Side-chain substitutions in a nanobody directed at a Paenibacillus DUF952 protein

The target was a DUF952 domain-containing protein from Paenibacillus, possibly one domain of a longer chain, and the binder was a 121-residue nanobody. Structures and outcomes alike were computed rather than measured, the effect of each sequence change being inferred from the predicted interface.

Target sequence: MTIFHFVGQREWDKARGSKCYEPDSLKSEGFIHCCTRIQISGLARRLCEDQPNILLLEMDEALVKKRVIHEDLYGNNQLFPHIYGELNLDAVIGVYTVESAEGDQVTLTPCIDLL

Starting nanobody sequence: QVQLQESGGGLVQAGGSLRLSCAASRSIFTLLDVNWYRQPPGMQRELVATITNDGIINYADSVKGRFTISRDRARNTVYLQMNSLKPEDTGVYYCNADLRNTEKNTLVIYWGQGTQVTVSS

Predicted complex (target, then binder):
């Protein structure tokens, strides 16, 4: 199953210089926030309103070494994938710049040099 | 900018057939991966069938042997042929597609507006 993660370009640039990705949510909440394909457009719309330079990481769930739990911790009436621990970078199978998100459309630019 | 055409839904008697279409215009966009989802009344949206750009096909167990997903590259269209329809196949069917802009290196993820399929007993 494919799962996805939104990250700022600066944060991803720092992660690529190390063995794994450890966002602040690991310390504050104990897991990495992810989403499913169905959940991309809604999240992208909210994030693109607030900040530029957002990347979308595409991951193969089967390659993620830490435990992944699909759960609803915050009462959103839908299950979100959460990675309980650092993300091993070889689980990332694609990186995209989020160009725009309007309605049910998300425009992405593949970023092979960021993989 | 993206022009997708979803069609083929409607009302049909049990045992009947419908053919859904998800098409991009023959402009700068090419259909890549295409997924059909459905949302039965009062239930969560569920995956029905997938066809990848390289031709890998998967079906949900509930539709295997009755539904066939196919691609016509010349028409830039993906079809879902639904045979031997049952009342439990009733729901809103959504096309979810990855579209390549052939003149730019961009990908558009598109969700269709949905097509009602109603199977009467």
């Amino acid at each position: 199953m494919t799962i996805f993660h939104f990250v700022g370009q600066r944060e991803w640039d720092k992660a690529r210089g190390s063995k794994c990705y450890e966002p602040d949510s690991l310390k504050s909440e104990g897991f990495i926030h992810c989403c499913t394909r169905i959940q991309i457009s809604g999240l992208a719309r909210r994030l693109c309103e607030d900040q530029p330079n957002i990347l979308l990481l595409e991951m193969d769930e089967a390659l993620v070494k830490k435990r992944v739990i699909h759960e609803d911790l915050y009462g959103n009436n839908q299950l979100f994938p959460h990675i309980y621990g650092e993300l091993n970078l070889d689980a990332v199978i694609g990186v995209y710049t989020v160009e725009s998100a309007e309605g049910d459309q998300v425009t992405l630019t593949p970023c092979i040099d960021l993989l | 900018q993206v022009q997708l055409q979803e069609s083929g839904g409607g009302l049909v008697q049990a045992g009947g057939s419908l053919r859904l279409s998800c098409a991009a215009s023959r402009s700068i966009f090419t259909l890549l991966d295409v997924n059909w989802y459905r949302q039965p009344p009062g239930m969560q949206r569920e995956l029905v069938a997938t066809i990848t750009n390289d031709g890998i096909i998967n079906y949900a167990d509930s539709v295997k042997g009755r539904f066939t997903i196919s691609r016509d590259r010349a028409r830039n269209t993906v079809y879902l042929q639904m045979n031997s329809l049952k009342p439990e196949d009733t729901g809103v069917y959504y096309c979810n597609a990855d579209l390549r802009n052939t003149e730019k290196n961009t990908l558009v993820i598109y969700w269709g507006q949905g097509t009602q399929v109603t199977v009467s007993s």

The site comprised a helical patch of the target around R37, I38 and I40, together with strand residues including Y96 and Q105 to P110. The nanobody met it mainly through CDR3, helped by framework residues Y37 and W111. Numbering is sequential along each chain and follows no antibody scheme. All substitutions were in the binder, and the starting design served as the first best design so far.

(1) N96->Y replaced a CDR3 asparagine that only grazed target R37. The variant was predicted to perform on par with the starting design and was not kept. The tyrosine hydrogen-bonded to the backbone of target R37 and lay against R37 and I38, but these added contacts brought no evident gain.

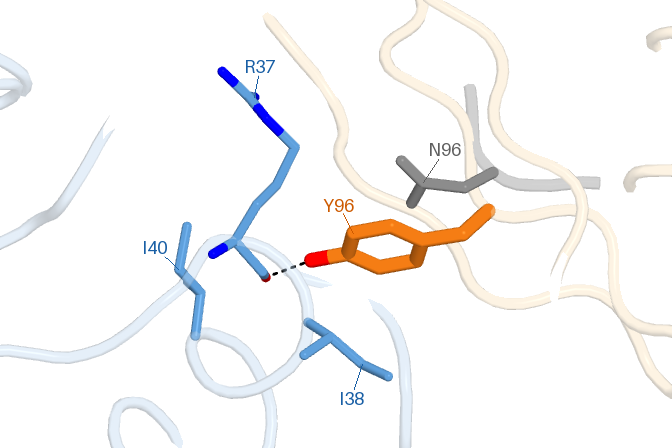
N96->Y is shown near target R37, I38 and I40, with the old side chain gray, the new one orange and target residues blue. Dashes in these pictures mark polar contacts in a single prediction; the text follows the consensus of the predictions, so the two can differ.

(2) N96->Y/N105->S paired that substitution with one at a CDR3 asparagine that brushed target P110. The nanobody carrying both matched the starting design in predicted binding and was set aside. Its placement was too uncertain for contacts to be assigned.

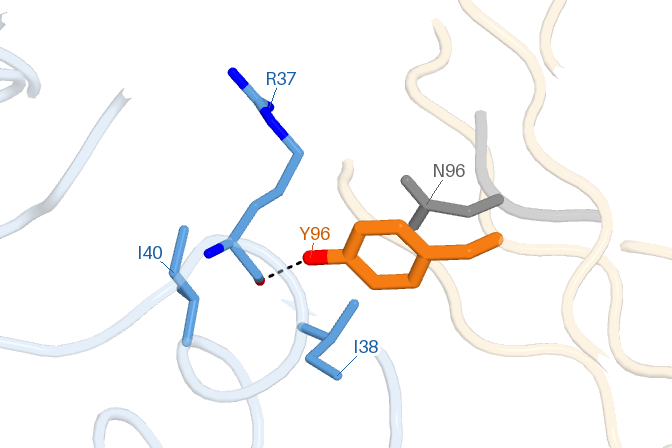
N96->Y is shown with target R37, I38 and I40.

(3) N105->H changed the asparagine near target P110 alone. The variant's predicted affinity probably stayed level with that of the starting design, which was retained. No reliable binding arrangement emerged, leaving the histidine's role unknown.

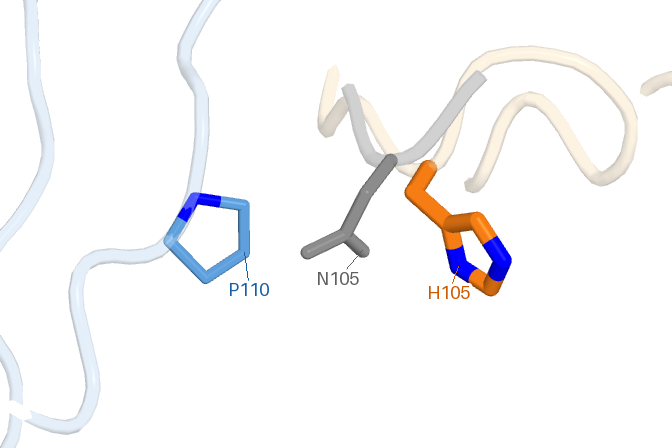
N105->H is shown beside target P110.

(4) T30->I/V108->I altered a CDR1 threonine with no consistent target contact and a CDR3 valine resting on target Q105 and T107. In the model, the pair left the interface about as strong as before, and neither was kept. Neither isoleucine could be placed with confidence.

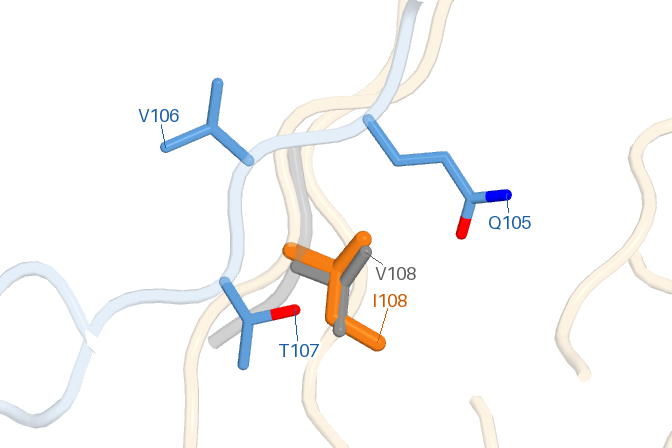
V108->I is shown with target Q105, V106 and T107.

(5) Y110->N removed a CDR3 tyrosine that lay against target Q105. The predicted interaction was greatly reinforced, and this variant became the best design so far. The asparagine kept that contact and added a hydrogen bond to Q105. Binder V2 also gained a backbone hydrogen bond to that glutamine, and binder N96 settled against target R37. A small amide probably suited the polar glutamine better than a bulky ring did.

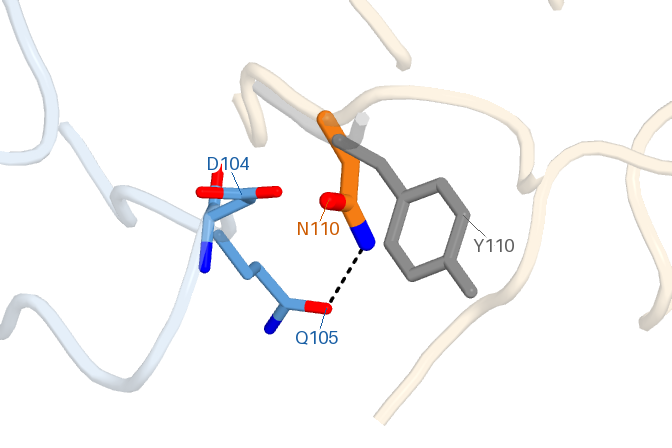
Y110->N is shown with target D104 and Q105.

(6) N35->W/L107->M changed a CDR1 residue at the fringe of target R37 and a CDR3 leucine that touched target Y96 and L108 and shared a backbone hydrogen bond with L108. The variant was a weaker predicted binder than the best design so far and was dropped. The tryptophan reached target R37, while the methionine kept the Y96 contact and the bond but lost its packing against L108. Either tryptophan's bulk or methionine's flexibility could have been responsible.

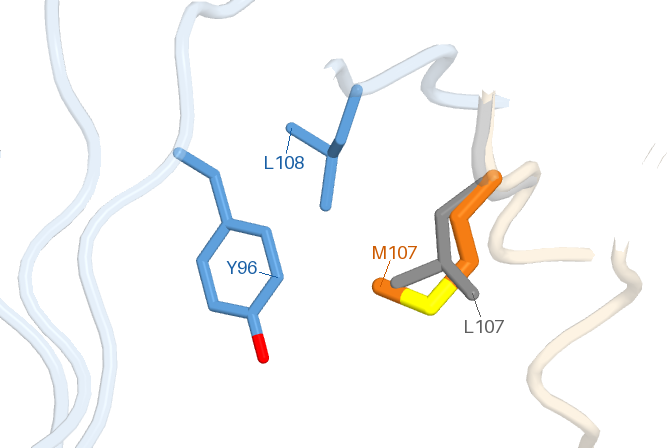
L107->M is shown with target Y96 and L108.

(7) N96->F/T106->Q replaced an asparagine, by now hydrogen-bonded to and resting on target R37, and a CDR3 threonine touching target T107. The variant was predicted to perform better than the best design so far, and both substitutions were carried forward. The phenylalanine gave up the hydrogen bond but covered target R37 and I38, while the glutamine stayed on target T107, joined there by binder V108. Wider nonpolar contact with the helix may have helped, although the two changes were not separated here.

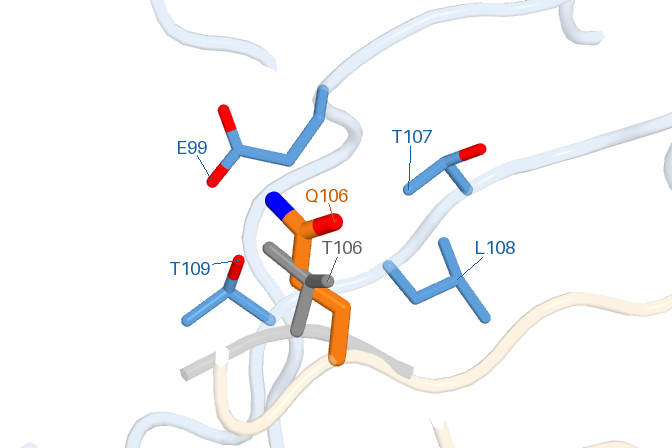
T106->Q is shown with target E99, T107, L108 and T109.

(8) F96->L exchanged the ring spanning target R37 and I38 for a smaller aliphatic side chain. This nanobody underperformed the best design so far in predicted binding, so phenylalanine remained. The leucine touched only R37, suggesting that the ring's reach to I38 mattered in this background.

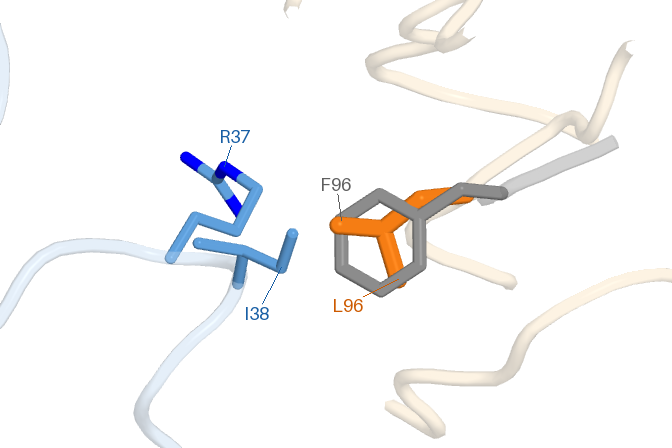
F96->L is shown with target R37 and I38.

(9) Q106->T/N110->Y restored two original residues, replacing the glutamine on target T107 and the asparagine bonded to target Q105. Predicted affinity sank far below that of the best design so far, and the variant was discarded. Both residues still touched their partners, but the side-chain hydrogen bond to Q105 disappeared, and a new backbone bond between binder W111 and target D104 did not compensate. Variant 5 pointed to position 110 as the likelier cause.

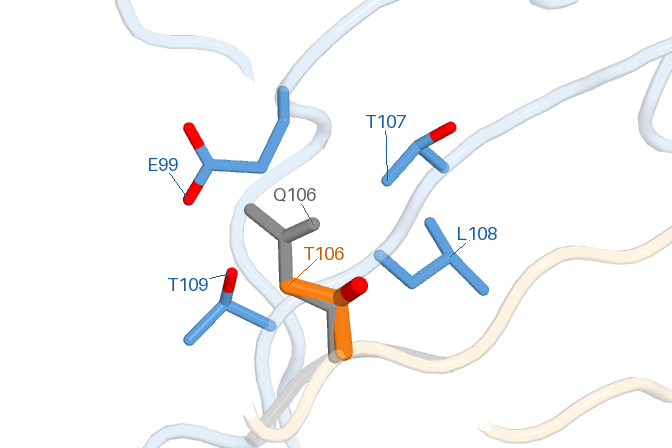
Q106->T is shown with target E99, T107, L108 and T109.

(10) D98->T/V108->I replaced a CDR3 aspartate salt-bridged to target R37 and the valine on target Q105 and T107. In the model, the pair strengthened the interface, giving a new best design so far. The threonine scarcely reached R37, and the isoleucine rested on Q105 alone. Binder L107 gained contact with target Y96 and lost its packing against target L108. These contacts did not explain the gain, but the salt bridge was evidently dispensable.

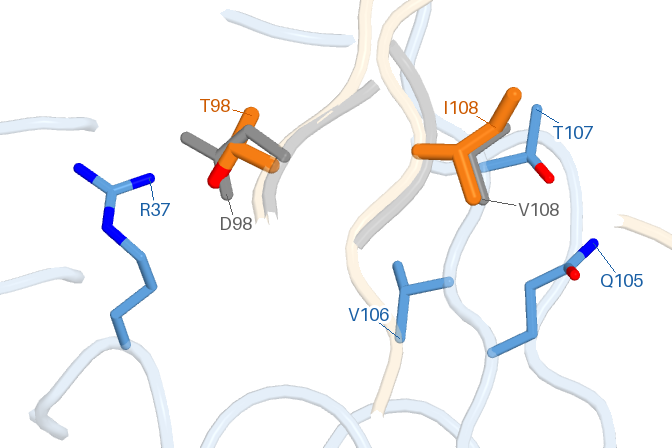
D98->T/V108->I is shown with target R37, Q105, V106 and T107.

(11) L107->P replaced the leucine that lay on target Y96 and shared a backbone bond with target L108. The predicted interaction was severely undermined, and leucine was retained. The proline touched target Y96, L108 and P110 and kept a backbone bond, but the nanobody shifted on the target. With its rigid ring and no amide hydrogen, proline probably fitted poorly in a segment paired with a strand.

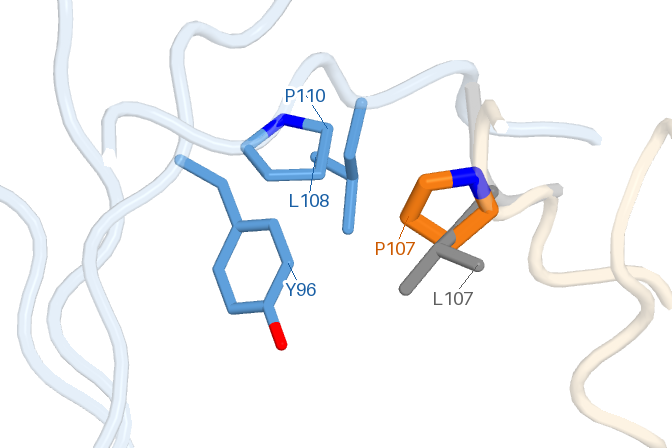
L107->P is shown with target Y96, L108 and P110.

(12) F96->Y/I109->N changed the ring on target R37 and I38 and a CDR3 isoleucine whose backbone bonded to target V106. The variant was a far weaker predicted binder than the best design so far and was not kept. The tyrosine retained both contacts and added a hydrogen bond to the R37 backbone, while the asparagine preserved the V106 bond. Since tyrosine had been tolerated in variant 1, the likelier cause was the loss of a nonpolar, strand-favoring residue at 109.

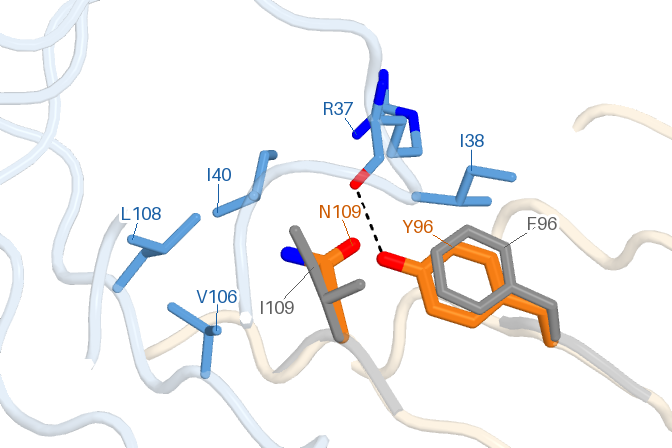
F96->Y/I109->N is shown with target R37, I38, I40, V106 and L108.

(13) F96->L/L107->P altered both the ring on the target helix and the leucine beside target Y96 and L108. The variant was predicted to perform far worse than the best design so far and was dropped. It could not be placed reliably, but the outcome agreed with the cost of each substitution alone.

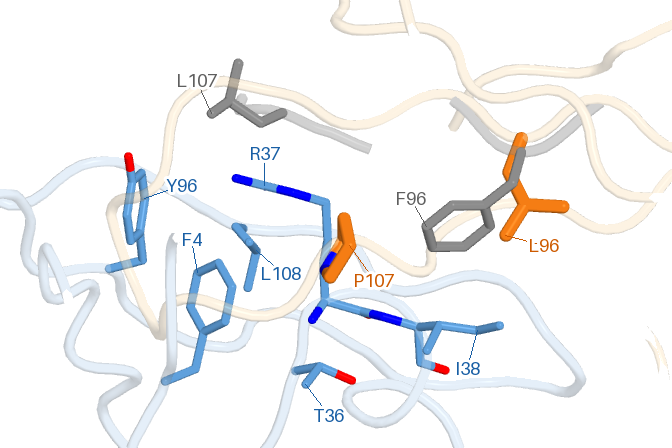
F96->L/L107->P is shown laid onto the earlier design's pose, with target R37, I38, Y96 and L108.

(14) F96->N/N110->Y reverted the residues covering target R37 and I38 and bonding to target Q105. This nanobody fell far short of the best design so far in predicted binding and was discarded. The asparagine reached only R37, and Q105 lost its hydrogen bonds from both position 110 and binder V2. Both losses plausibly contributed, consistent with variants 5 and 8.

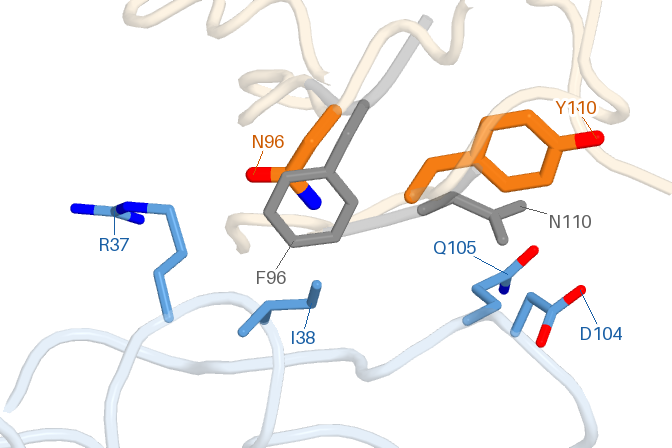
F96->N/N110->Y is shown with target R37, I38, D104 and Q105.

(15) T98->Y/L107->I replaced the threonine at the edge of target R37 and the leucine on target Y96. Predicted affinity dropped far below that of the best design so far, which was retained. The tyrosine lay against R37 and hydrogen-bonded to it, while the isoleucine kept the backbone bond to target L108 but traded Y96 for target P110. Crowding at 98 or altered branching at 107 may have been responsible.

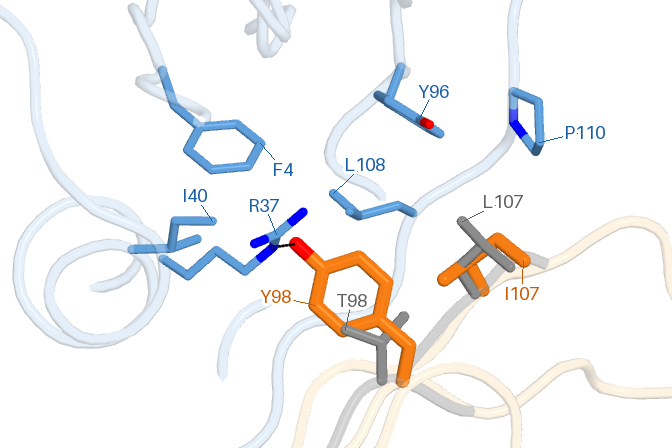
T98->Y/L107->I is shown with target R37, Y96, L108 and P110.

(16) N105->D/I109->Y changed the asparagine now resting on target P110 and the isoleucine paired with target V106. In the model, the pair greatly weakened the interface, and neither was kept. The aspartate only skimmed target T109 and P110, whereas the tyrosine kept the backbone bond and reached target R37, I40 and L108. The ring may have been too large despite its added contacts, or the new charge unfavorable.

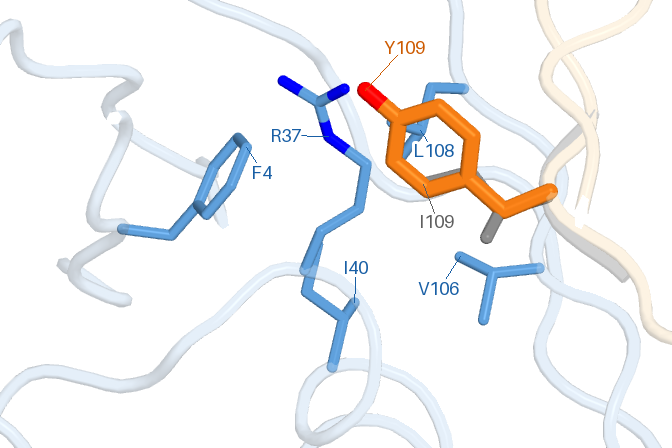
I109->Y is shown with target R37, I40, V106 and L108.

(17) F96->S/L107->Y replaced the ring on target R37 and I38 and the leucine on target Y96. The predicted interaction was badly undermined, and the variant was set aside. The tyrosine preserved the leucine's contacts, but the serine made no consistent contact. Binder Y37 and W111 also lost target I38, although binder N35 and D33 moved onto the helix. Disruption of the nonpolar cluster around I38 was a plausible cause.

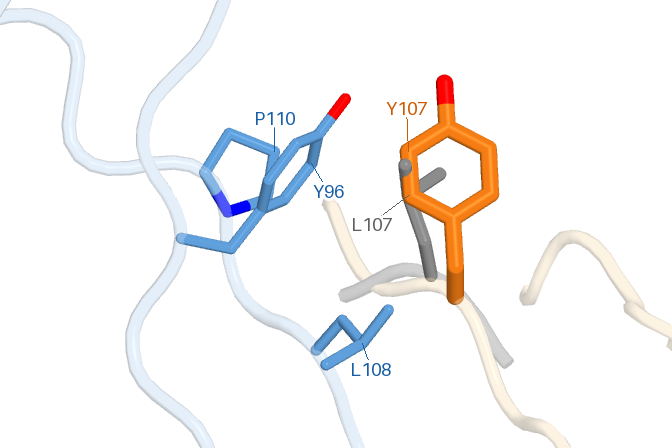
L107->Y is shown with target Y96, L108 and P110.

The best design overall was variant 10, carrying N96->F/D98->T/T106->Q/V108->I/Y110->N. Its interface was confidently modelled, and its predicted binding was far better than that of the starting design.

Final nanobody sequence: QVQLQESGGGLVQAGGSLRLSCAASRSIFTLLDVNWYRQPPGMQRELVATITNDGIINYADSVKGRFTISRDRARNTVYLQMNSLKPEDTGVYYCFATLRNTEKNQLIINWGQGTQVTVSS

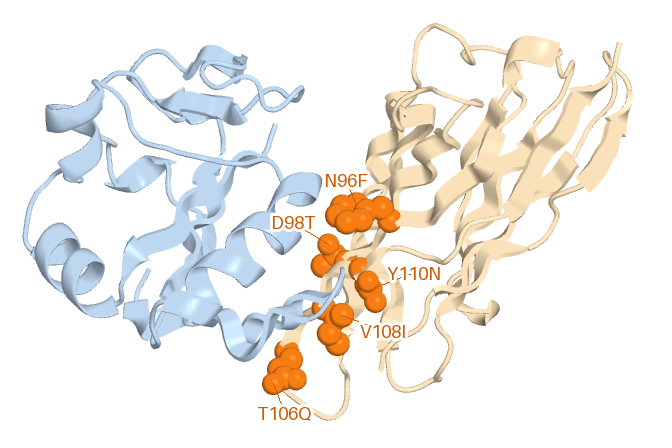
The final complex is shown with the target pale blue, the binder pale orange and the side chains that differ from the start as orange spheres.

The predictions favored a binder that paired its CDR3 backbone with target V106 and L108, through positions 109 and 107, while covering target I38 with F96, Y37 and W111. The clearest side-chain preferences were a small hydrogen-bonding amide at binder 110, facing target Q105, and phenylalanine over leucine at binder 96, spanning target R37 and I38. Leucine at 107 and isoleucine at 109 were best left in place, since every variant changing either fared worse, though usually with a second substitution present. Binder T98, Q106 and I108 were favored only as members of pairs, and no salt bridge to target R37 was required. The predictions argued against tyrosine at 110, proline at 107 and, less directly, small polar residues at 96. Additional contacts alone were a poor guide to predicted binding.